The starting design is an antibody Fv, a heavy and a light variable domain, modelled against a peptidase A2 domain-containing protein from the Patescibacteria group. All structures and binding effects described here are predicted by computation, and none has been measured at the bench.

Target sequence: MKFPYLKQPNLLNPQQPWISRPIIPIRISHKNNSLNISALIDSGADFCLFHSEIGRRLDIEIEKGKTLKFFGIEGSPINAHLHLVKIQVIDIDHSVTIPIAFTESPGVVAILGQLGFFDNFRIKFEKDRNIIEVTPVKRK

Starting design: VH: QVQLVQSGAEVKKPGASVKVSCKASGYGFSNMIIHWVRQAPGQRPEWMGWIFLPNGATKYSQKFQDRVNLTRDTSASTVFMELINLRFEDTAIYYCIRPFAGKPWGQGTLVTVSS VL: EIVLTQSPLSLPVTLGQPASISCRSSQDVDEDDPFNTFNWFQQRPGQSPRRLIYKISNRDSGVPDRFSGSGSGTDFTLRISRVEAEDIGVYYCMQVTWSGLTFGQGTRLEIK

Modelled complex:
């Protein structure tokens, strides 16, 4: 399946007012609840990290997930909690359950990372052609 | 795809320090975890520590905690491993690693401690 | 804290024959923690280690299907169904935990 990059305002550099980001539509589900959201595909992220409001909208009990030990160091007030959540990339008839960390950090919306997402999908980034190709990976 | 590119080989004297860089080339650098290991000739890889790029949090192996320092420059998507008070037995190839990535290992940096 | 013990440490094999490498962890692998993973690496002479197997039994992209991983609890195995000349090198088991990375001693695979 092929997706275009999403243009966003680049408020930090007036010489380049737009930045194209590999953001794709996904459906995220937990029990009887689902949401359609936009998520950033980030090969530089080692795990999936979403804002806790997304989890709360799915009735996920955020605080019951395992606390990630990368957060809460040096007096940081912000933690992340891990949950197994079902996702489907829109227009791909393939659902997977992956680990997603939920955090209250205001700079985080929805990031798809190595652990979970890249384990299940092969991603081809063709930014010069404005194409992101997403392909499910067959498991053995 | 993000690749890990390390700085070049170094030759140091005993008692000196070395600082090895590891740059994550590519785009998308939100919640990256970089581990460091070293491999002396004929030995297994030996874990030294990790750094979490977003907040700079670190964890060190007990063996190295008094001599290793991991830092980052988020604007350059680069981490640094500094090892102080070098000894002859610190001669090894030093690797940065993203254990969950499809290509986990950097290319390695040979550090030779020689008088 | 965690110790990985590989067996054998030296493995001479005839071309075309199977090979089996064992790795024992001093602690159970917590399969419910996705950050606690068990992996196998191949290191050819003069090269960086290459991941073969992740999460106990998943073959990495581009790894031939003659390689397989299995195990649970504390006991894990890497199997090569038919050894080829390109398989020469050292094989390491590795466990990822919150406390860091732990490696086995390595198994040197050689053609006899």

Binder residues carry the prefix H: or L: for the heavy or light chain, and target residues carry none. Numbering runs sequentially along each chain and follows no antibody scheme.

The heavy chain lies along the target loop from D42 to F47. There H:S30, H:N31 and H:I33 of CDR-H1 make backbone hydrogen bonds, while H:R98 of CDR-H3 forms a salt bridge with D46. Nearby, H:F52 and L:F35 rest on a hydrophobic patch around F47 and F70. The light chain also pairs charges with K66 and D119.

## Mutant 1: H:M32L

With H:M32L, computed binding goes down sharply from that of the starting design. The methionine in CDR-H1 rests against G44, whereas leucine only grazes G44 and D46. Its neighbours suffer too: H:Y27 leaves P22, and H:S30 loses its backbone hydrogen bond to D42. Both side chains are hydrophobic, so the likely problem is shape, with branched leucine fitting less well than flexible methionine.

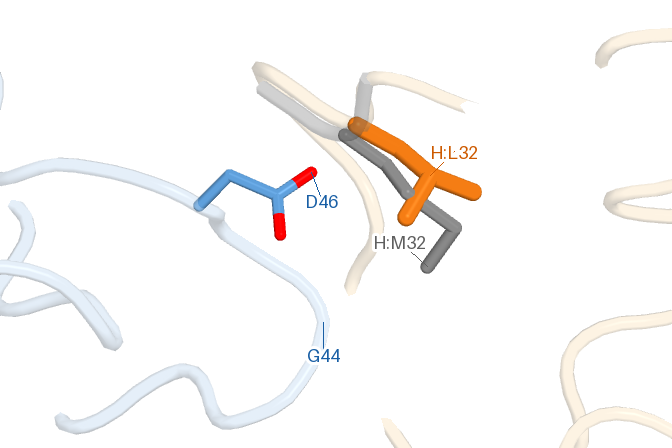
H:M32L beside target G44 and D46, with the old side chain in gray, the new one in orange and target residues in blue. Dashes in these pictures mark polar contacts in a single prediction; the text goes by what most predictions agree on, which may be fewer bonds.

## Mutant 2: H:R98K, H:G102D and L:D33F

Combining H:R98K, H:G102D and L:D33F is predicted to destabilize the complex severely. The mutant cannot be placed reliably on the target, so only the old contacts offer clues. H:R98 bonds to the backbone of S43 and G44 while pairing with D46, a network that lysine probably cannot reproduce despite its matching charge. L:D33F removes a salt bridge partner for K66, and H:G102D adds a charge near Q114. Any of the three could be responsible.

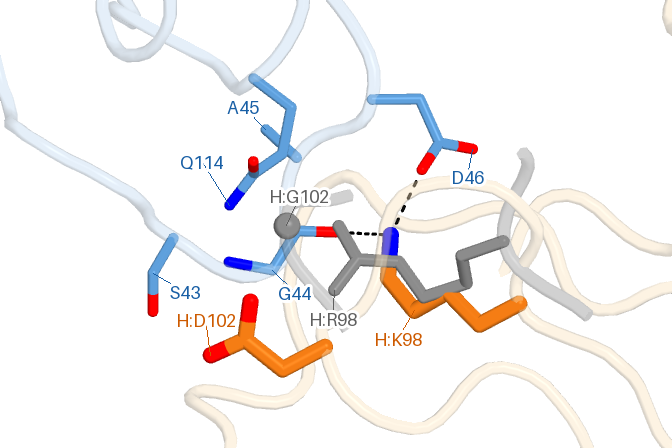
H:R98K and H:G102D with target S43 to D46 and Q114.

## Mutant 3: H:M32A and H:F52V

The pair H:M32A and H:F52V ranks far lower than the starting design. No dependable structure of the complex emerges. Originally H:M32 covers G44, and H:F52 in CDR-H2 meets the rings of F47, F70 and F71. Shortening both side chains plausibly leaves gaps, although their effects cannot be separated.

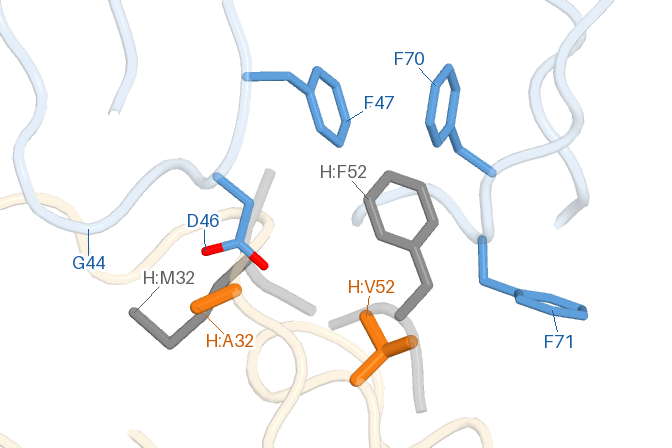
H:M32A and H:F52V with target G44, D46, F47, F70 and F71.

## Mutant 4: H:F29I and L:S57D

Predicted binding is essentially unchanged by H:F29I and L:S57D, and neither is kept. H:F29 only brushes D42 and G44, and isoleucine still brushes D42. L:S57 is in faint contact with K140, while aspartate finds no lasting partner. The hydrogen bonds from the H:S30 backbone to D42 and from H:R98 to G44 disappear, which suggests that these particular bonds are dispensable.

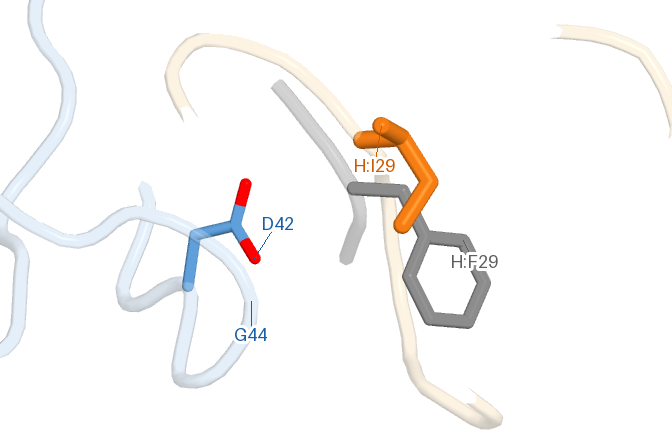
H:F29I near target D42 and G44.

## Mutant 5: H:F52I and L:N58W

Computed binding goes down when H:F52I is paired with L:N58W. Isoleucine keeps F70 but no longer reaches F47 or F71. Nearby, H:I33 loses F47 and H:N31 loses L49. The new tryptophan in CDR-L2 lies against D119 and R139, where asparagine only skimmed K140. Thinner packing in the aromatic patch is the likeliest cause, though neither mutation is tested alone.

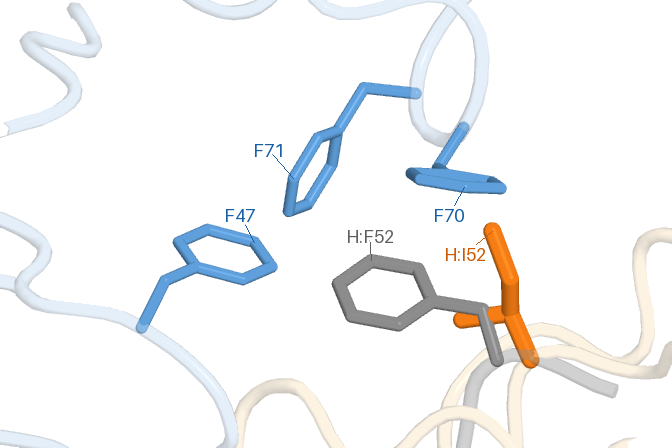
H:F52I among target F47, F70 and F71.

## Mutant 6: H:N55R

On its own, H:N55R reduces predicted binding. This CDR-H2 asparagine forms a hydrogen bond with the backbone of F70, and arginine gives that up to lie against I78. A short polar side chain seems to suit the distance to the target backbone better than a long one.

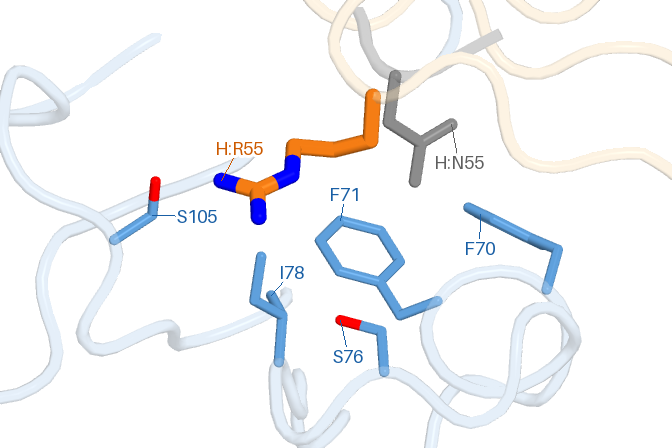
H:N55R with target F70, F71, S76, I78 and S105.

## Mutant 7: H:N31Y and H:I33R

Together, H:N31Y and H:I33R are predicted to destabilize the complex greatly, so the starting design remains the best design so far. The mutant's position on the target is uncertain. H:N31 normally fits against A45, F47 and L49, where tyrosine may be too bulky. H:I33 contacts F47 and F70, a nonpolar setting in which arginine's charge could be costly to bury.

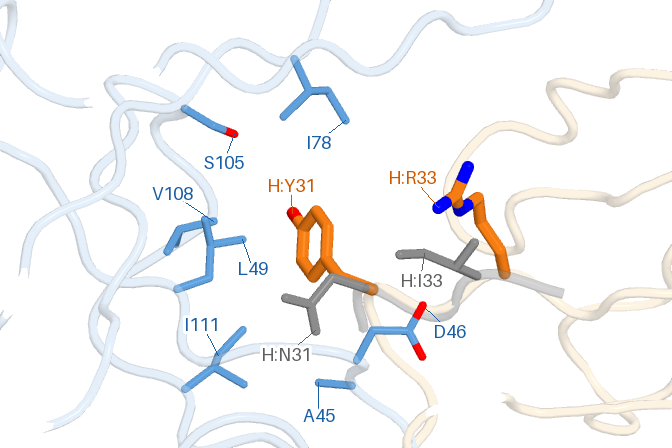
H:N31Y and H:I33R with target residues including A45, D46, L49 and I111.

## Mutant 8: L:W98E

With L:W98E, computed binding goes up, and this becomes the best design so far. The CDR-L3 tryptophan lies across L68, K69 and F70. Glutamate retains contact with K69 and F70, and adds a salt bridge to K66 and a hydrogen bond to the backbone of K69. This lysine-bearing edge of the hydrophobic patch apparently favors an acid over a large ring.

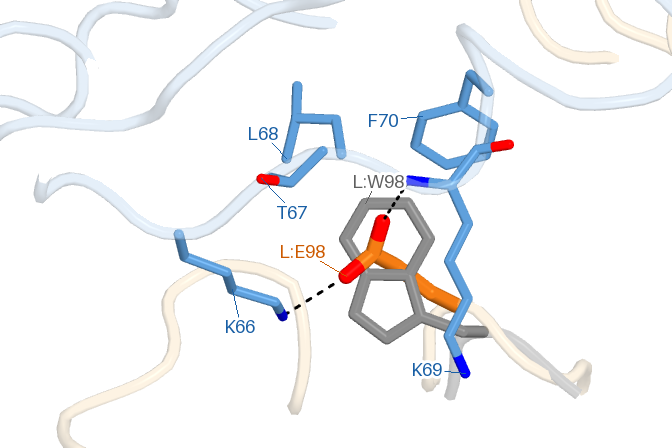
L:W98E alongside target K66 to F70.

## Mutant 9: H:Y27M and H:G28S

Adding H:Y27M and H:G28S leaves predicted binding about the same, so only L:W98E goes forward. H:Y27 leans on P22, and H:G28 lies just within reach of D42 and G44. Neither replacement holds a consistent contact with the target, which suggests that the old contacts contribute little.

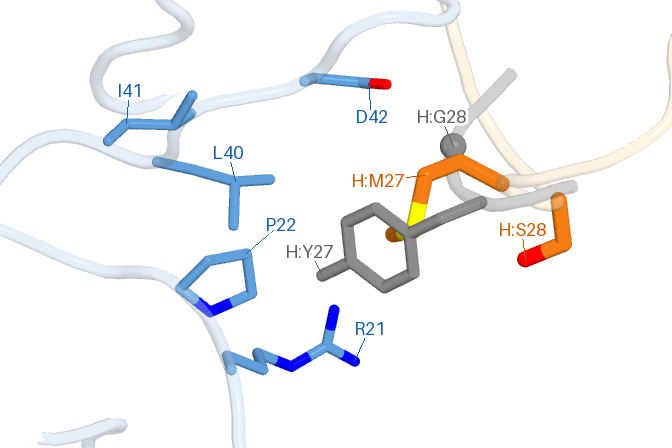
H:Y27M and H:G28S with target R21, P22 and L40 to D42.

## Mutant 10: H:N31A and L:N58R

The mutant carrying H:N31A and L:N58R ranks higher, and both mutations join L:W98E. Alanine preserves the backbone bond with D46 and the contacts with A45 and F47, but loses L49 and the hydrogen bond to F47. A bond from H:S30 to D42 also goes, as does contact between L:P34 and L115.

In the light chain, arginine stays against R139 and trades asparagine's hydrogen bond to that residue for one to the backbone of D119. It also brings like charges close together. The contacts do not clearly explain the gain, and neither mutation can claim it alone.

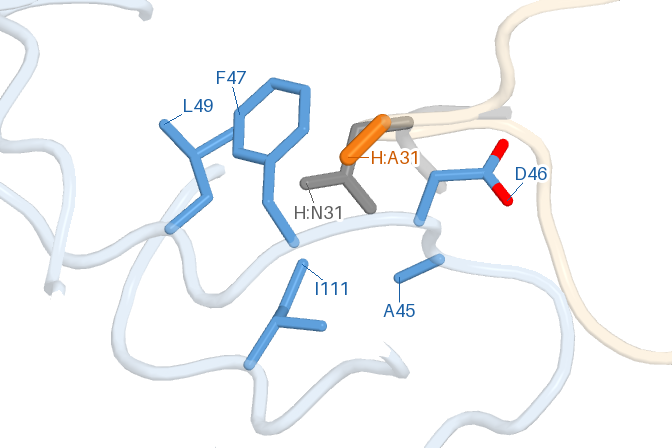
H:N31A with target A45, D46, F47, L49 and I111.

## Mutant 11: L:R59L

L:R59L makes no appreciable difference to computed binding and is not retained. In the best design so far, this CDR-L2 arginine has no persistent target partner, and leucine merely grazes K140. The position appears too peripheral for the lost charge to matter.

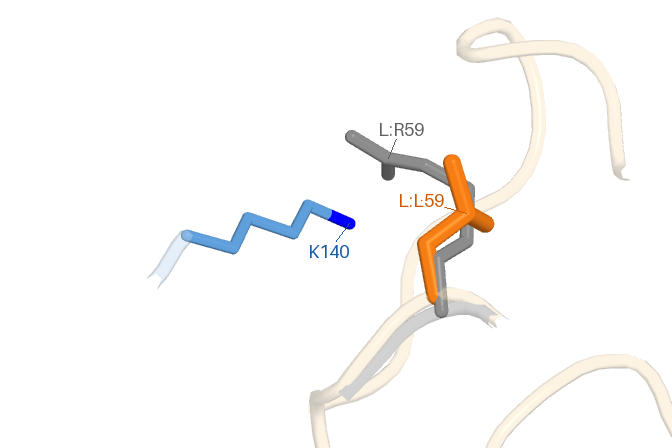
L:R59L near target K140.

## Mutant 12: H:I33D, H:F52D and H:G102D

Predicted binding is greatly reduced by H:I33D, H:F52D and H:G102D. The mutant settles into no trustworthy arrangement with the target. H:I33 and H:F52 both cover F47 and F70, so aspartates would put charge against aromatic rings, and H:D33 would also face the acidic D46. H:G102D, near Q114, again comes with other mutations, leaving its own effect unknown.

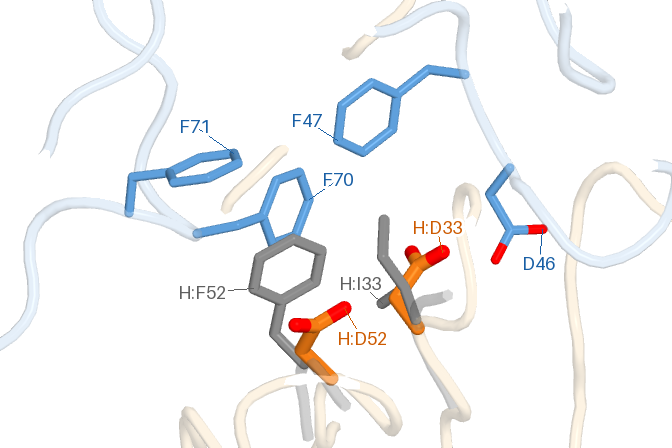
H:I33D and H:F52D, overlaid on the earlier design's pose, with target D46, F47, F70 and F71.

## Mutant 13: H:Y27E, H:F100Y and L:L101V

The combination of H:Y27E, H:F100Y and L:L101V is predicted to stabilize the complex, and all three enter the best design so far. H:E27 exchanges tyrosine's contact with P22 for a salt bridge to K127. H:Y100 rests on L115 as phenylalanine does, and neither L:L101 nor its replacement engages the target. H:R98 loses its hydrogen bond to G44.

The salt bridge is the most visible explanation, and it fits mutant 9, where losing P22 without gaining a partner changes little. Still, no mutant isolates it.

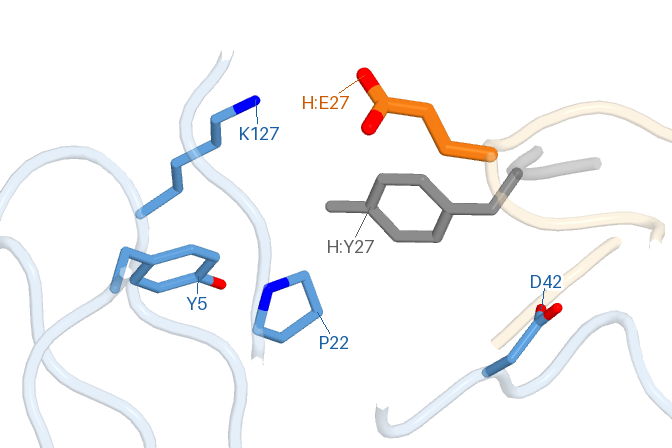
H:Y27E with target Y5, P22, D42 and K127.

## Mutant 14: H:A31D, H:P54S and L:R58N

Computed binding goes down steeply with H:A31D, H:P54S and the reversion L:R58N. H:D31 keeps A45 and the backbone bond with D46 but loses F47, and H:I33 no longer lies as closely against D46. Repulsion between the new aspartate and D46 is plausible. However, the restored L:N58 makes only faint contact with R139, and H:P54S could loosen CDR-H2 even though neither proline nor serine holds a target contact.

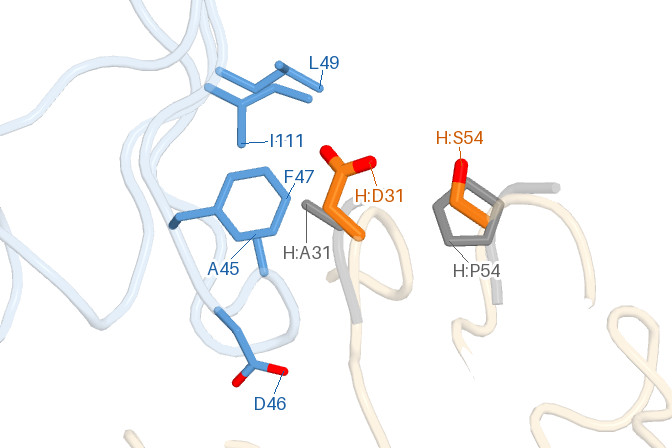
H:A31D and H:P54S with target A45, D46, F47, L49 and I111.

## Mutant 15: H:A57L, H:Y100G and L:F35W

With H:A57L, H:Y100G and L:F35W, the design ranks far lower. Its placement is too uncertain to read new contacts from. L:F35 of CDR-L1 normally sits among F47, L68, F70, L82 and L115, a pocket that may not admit tryptophan. Glycine removes the ring of H:Y100 from L115, and leucine may crowd I73 where H:A57 fits. The damage could come from any or all of these.

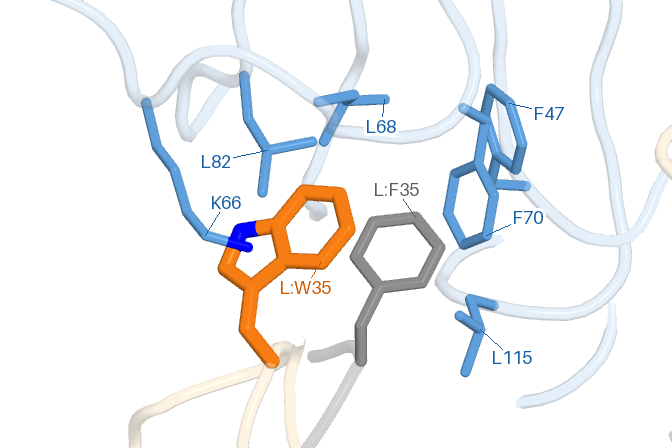
L:F35W, overlaid on the earlier design's pose, with target F47, K66, L68, F70, L82 and L115.

## Mutant 16: H:R98S

The single mutation H:R98S is predicted to destabilize the complex severely. No reliable bound arrangement is found. Arginine bonds to the backbone of S43, lies against G44 and pairs with D46, and serine has neither the reach nor the charge to substitute. This result isolates the importance of H:R98 and makes H:R98K a stronger suspect in mutant 2.

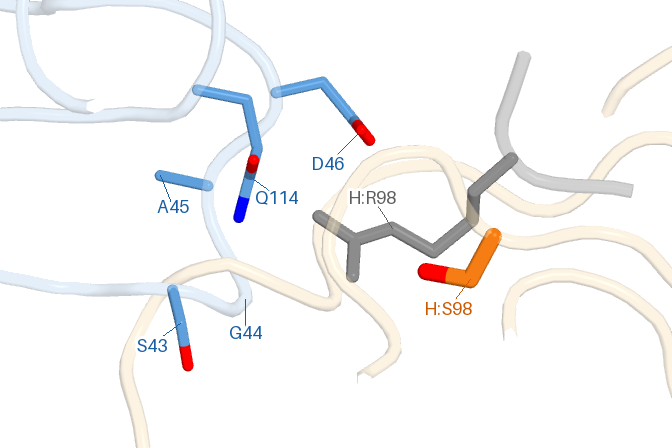
H:R98S, overlaid on the earlier design's pose, with target S43 to D46 and Q114.

## Mutant 17: H:N55W and L:P34M

Predicted binding is much reduced by H:N55W with L:P34M. Tryptophan reaches F71 and I78 but gives up I73 and the hydrogen bond to F70, the same bond lost in mutant 6. Methionine keeps proline's contacts with L82 and P99 and adds F47 and L115, though removing proline may make CDR-L1 less rigid. Added hydrophobic contact evidently does not guarantee a better prediction.

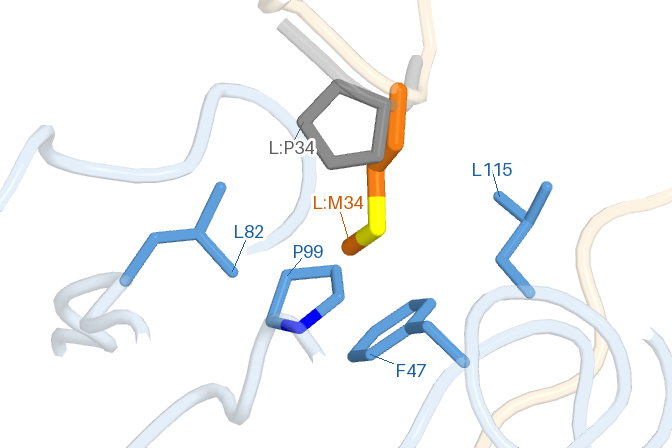
L:P34M with target F47, L82, P99 and L115.

## The best design and what the target favors

The best design overall is mutant 13, which carries H:Y27E, H:N31A, H:F100Y, L:N58R, L:W98E and L:L101V. It ranks far higher than the starting design, and its interface is predicted with confidence.

Final design: VH: QVQLVQSGAEVKKPGASVKVSCKASGEGFSAMIIHWVRQAPGQRPEWMGWIFLPNGATKYSQKFQDRVNLTRDTSASTVFMELINLRFEDTAIYYCIRPYAGKPWGQGTLVTVSS VL: EIVLTQSPLSLPVTLGQPASISCRSSQDVDEDDPFNTFNWFQQRPGQSPRRLIYKISRRDSGVPDRFSGSGSGTDFTLRISRVEAEDIGVYYCMQVTESGVTFGQGTRLEIK

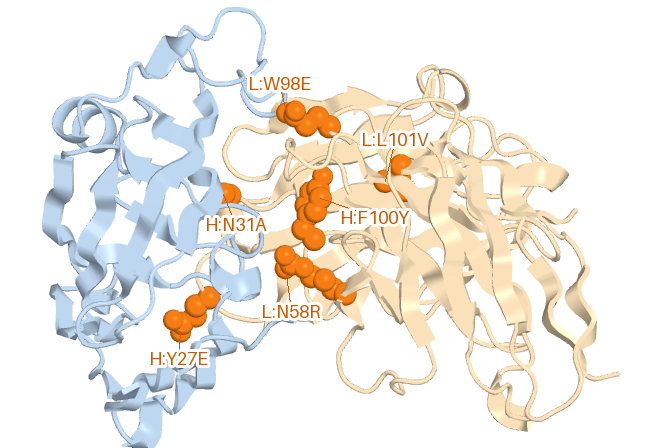
The whole final complex, with the target in pale blue, the binder in pale orange and side chains that differ from the start as orange spheres.

The predictions favor a binder that holds the target loop around G44 and D46 with arginine at H:98 and methionine at H:32, and reaches the backbone of F70 with asparagine at H:55. Single mutations support each choice. Over the hydrophobic surface around F47, F70 and L115, they favor keeping H:I33, H:F52, L:P34, L:F35 and an aromatic ring at H:100, although that evidence comes from combined mutations.

Around this core, the predictions favor acids facing the target's lysines: most clearly glutamate at L:98 for K66, and probably glutamate at H:27 for K127. Alanine at H:31 and arginine at L:58 are favored as a pair, while H:28, H:29, L:57 and L:59 tolerate the changes tried. The computed results argue against putting charge on the aromatic patch or an acid beside D46, shrinking the central side chains, and adding bulk at H:31, H:55 or L:35.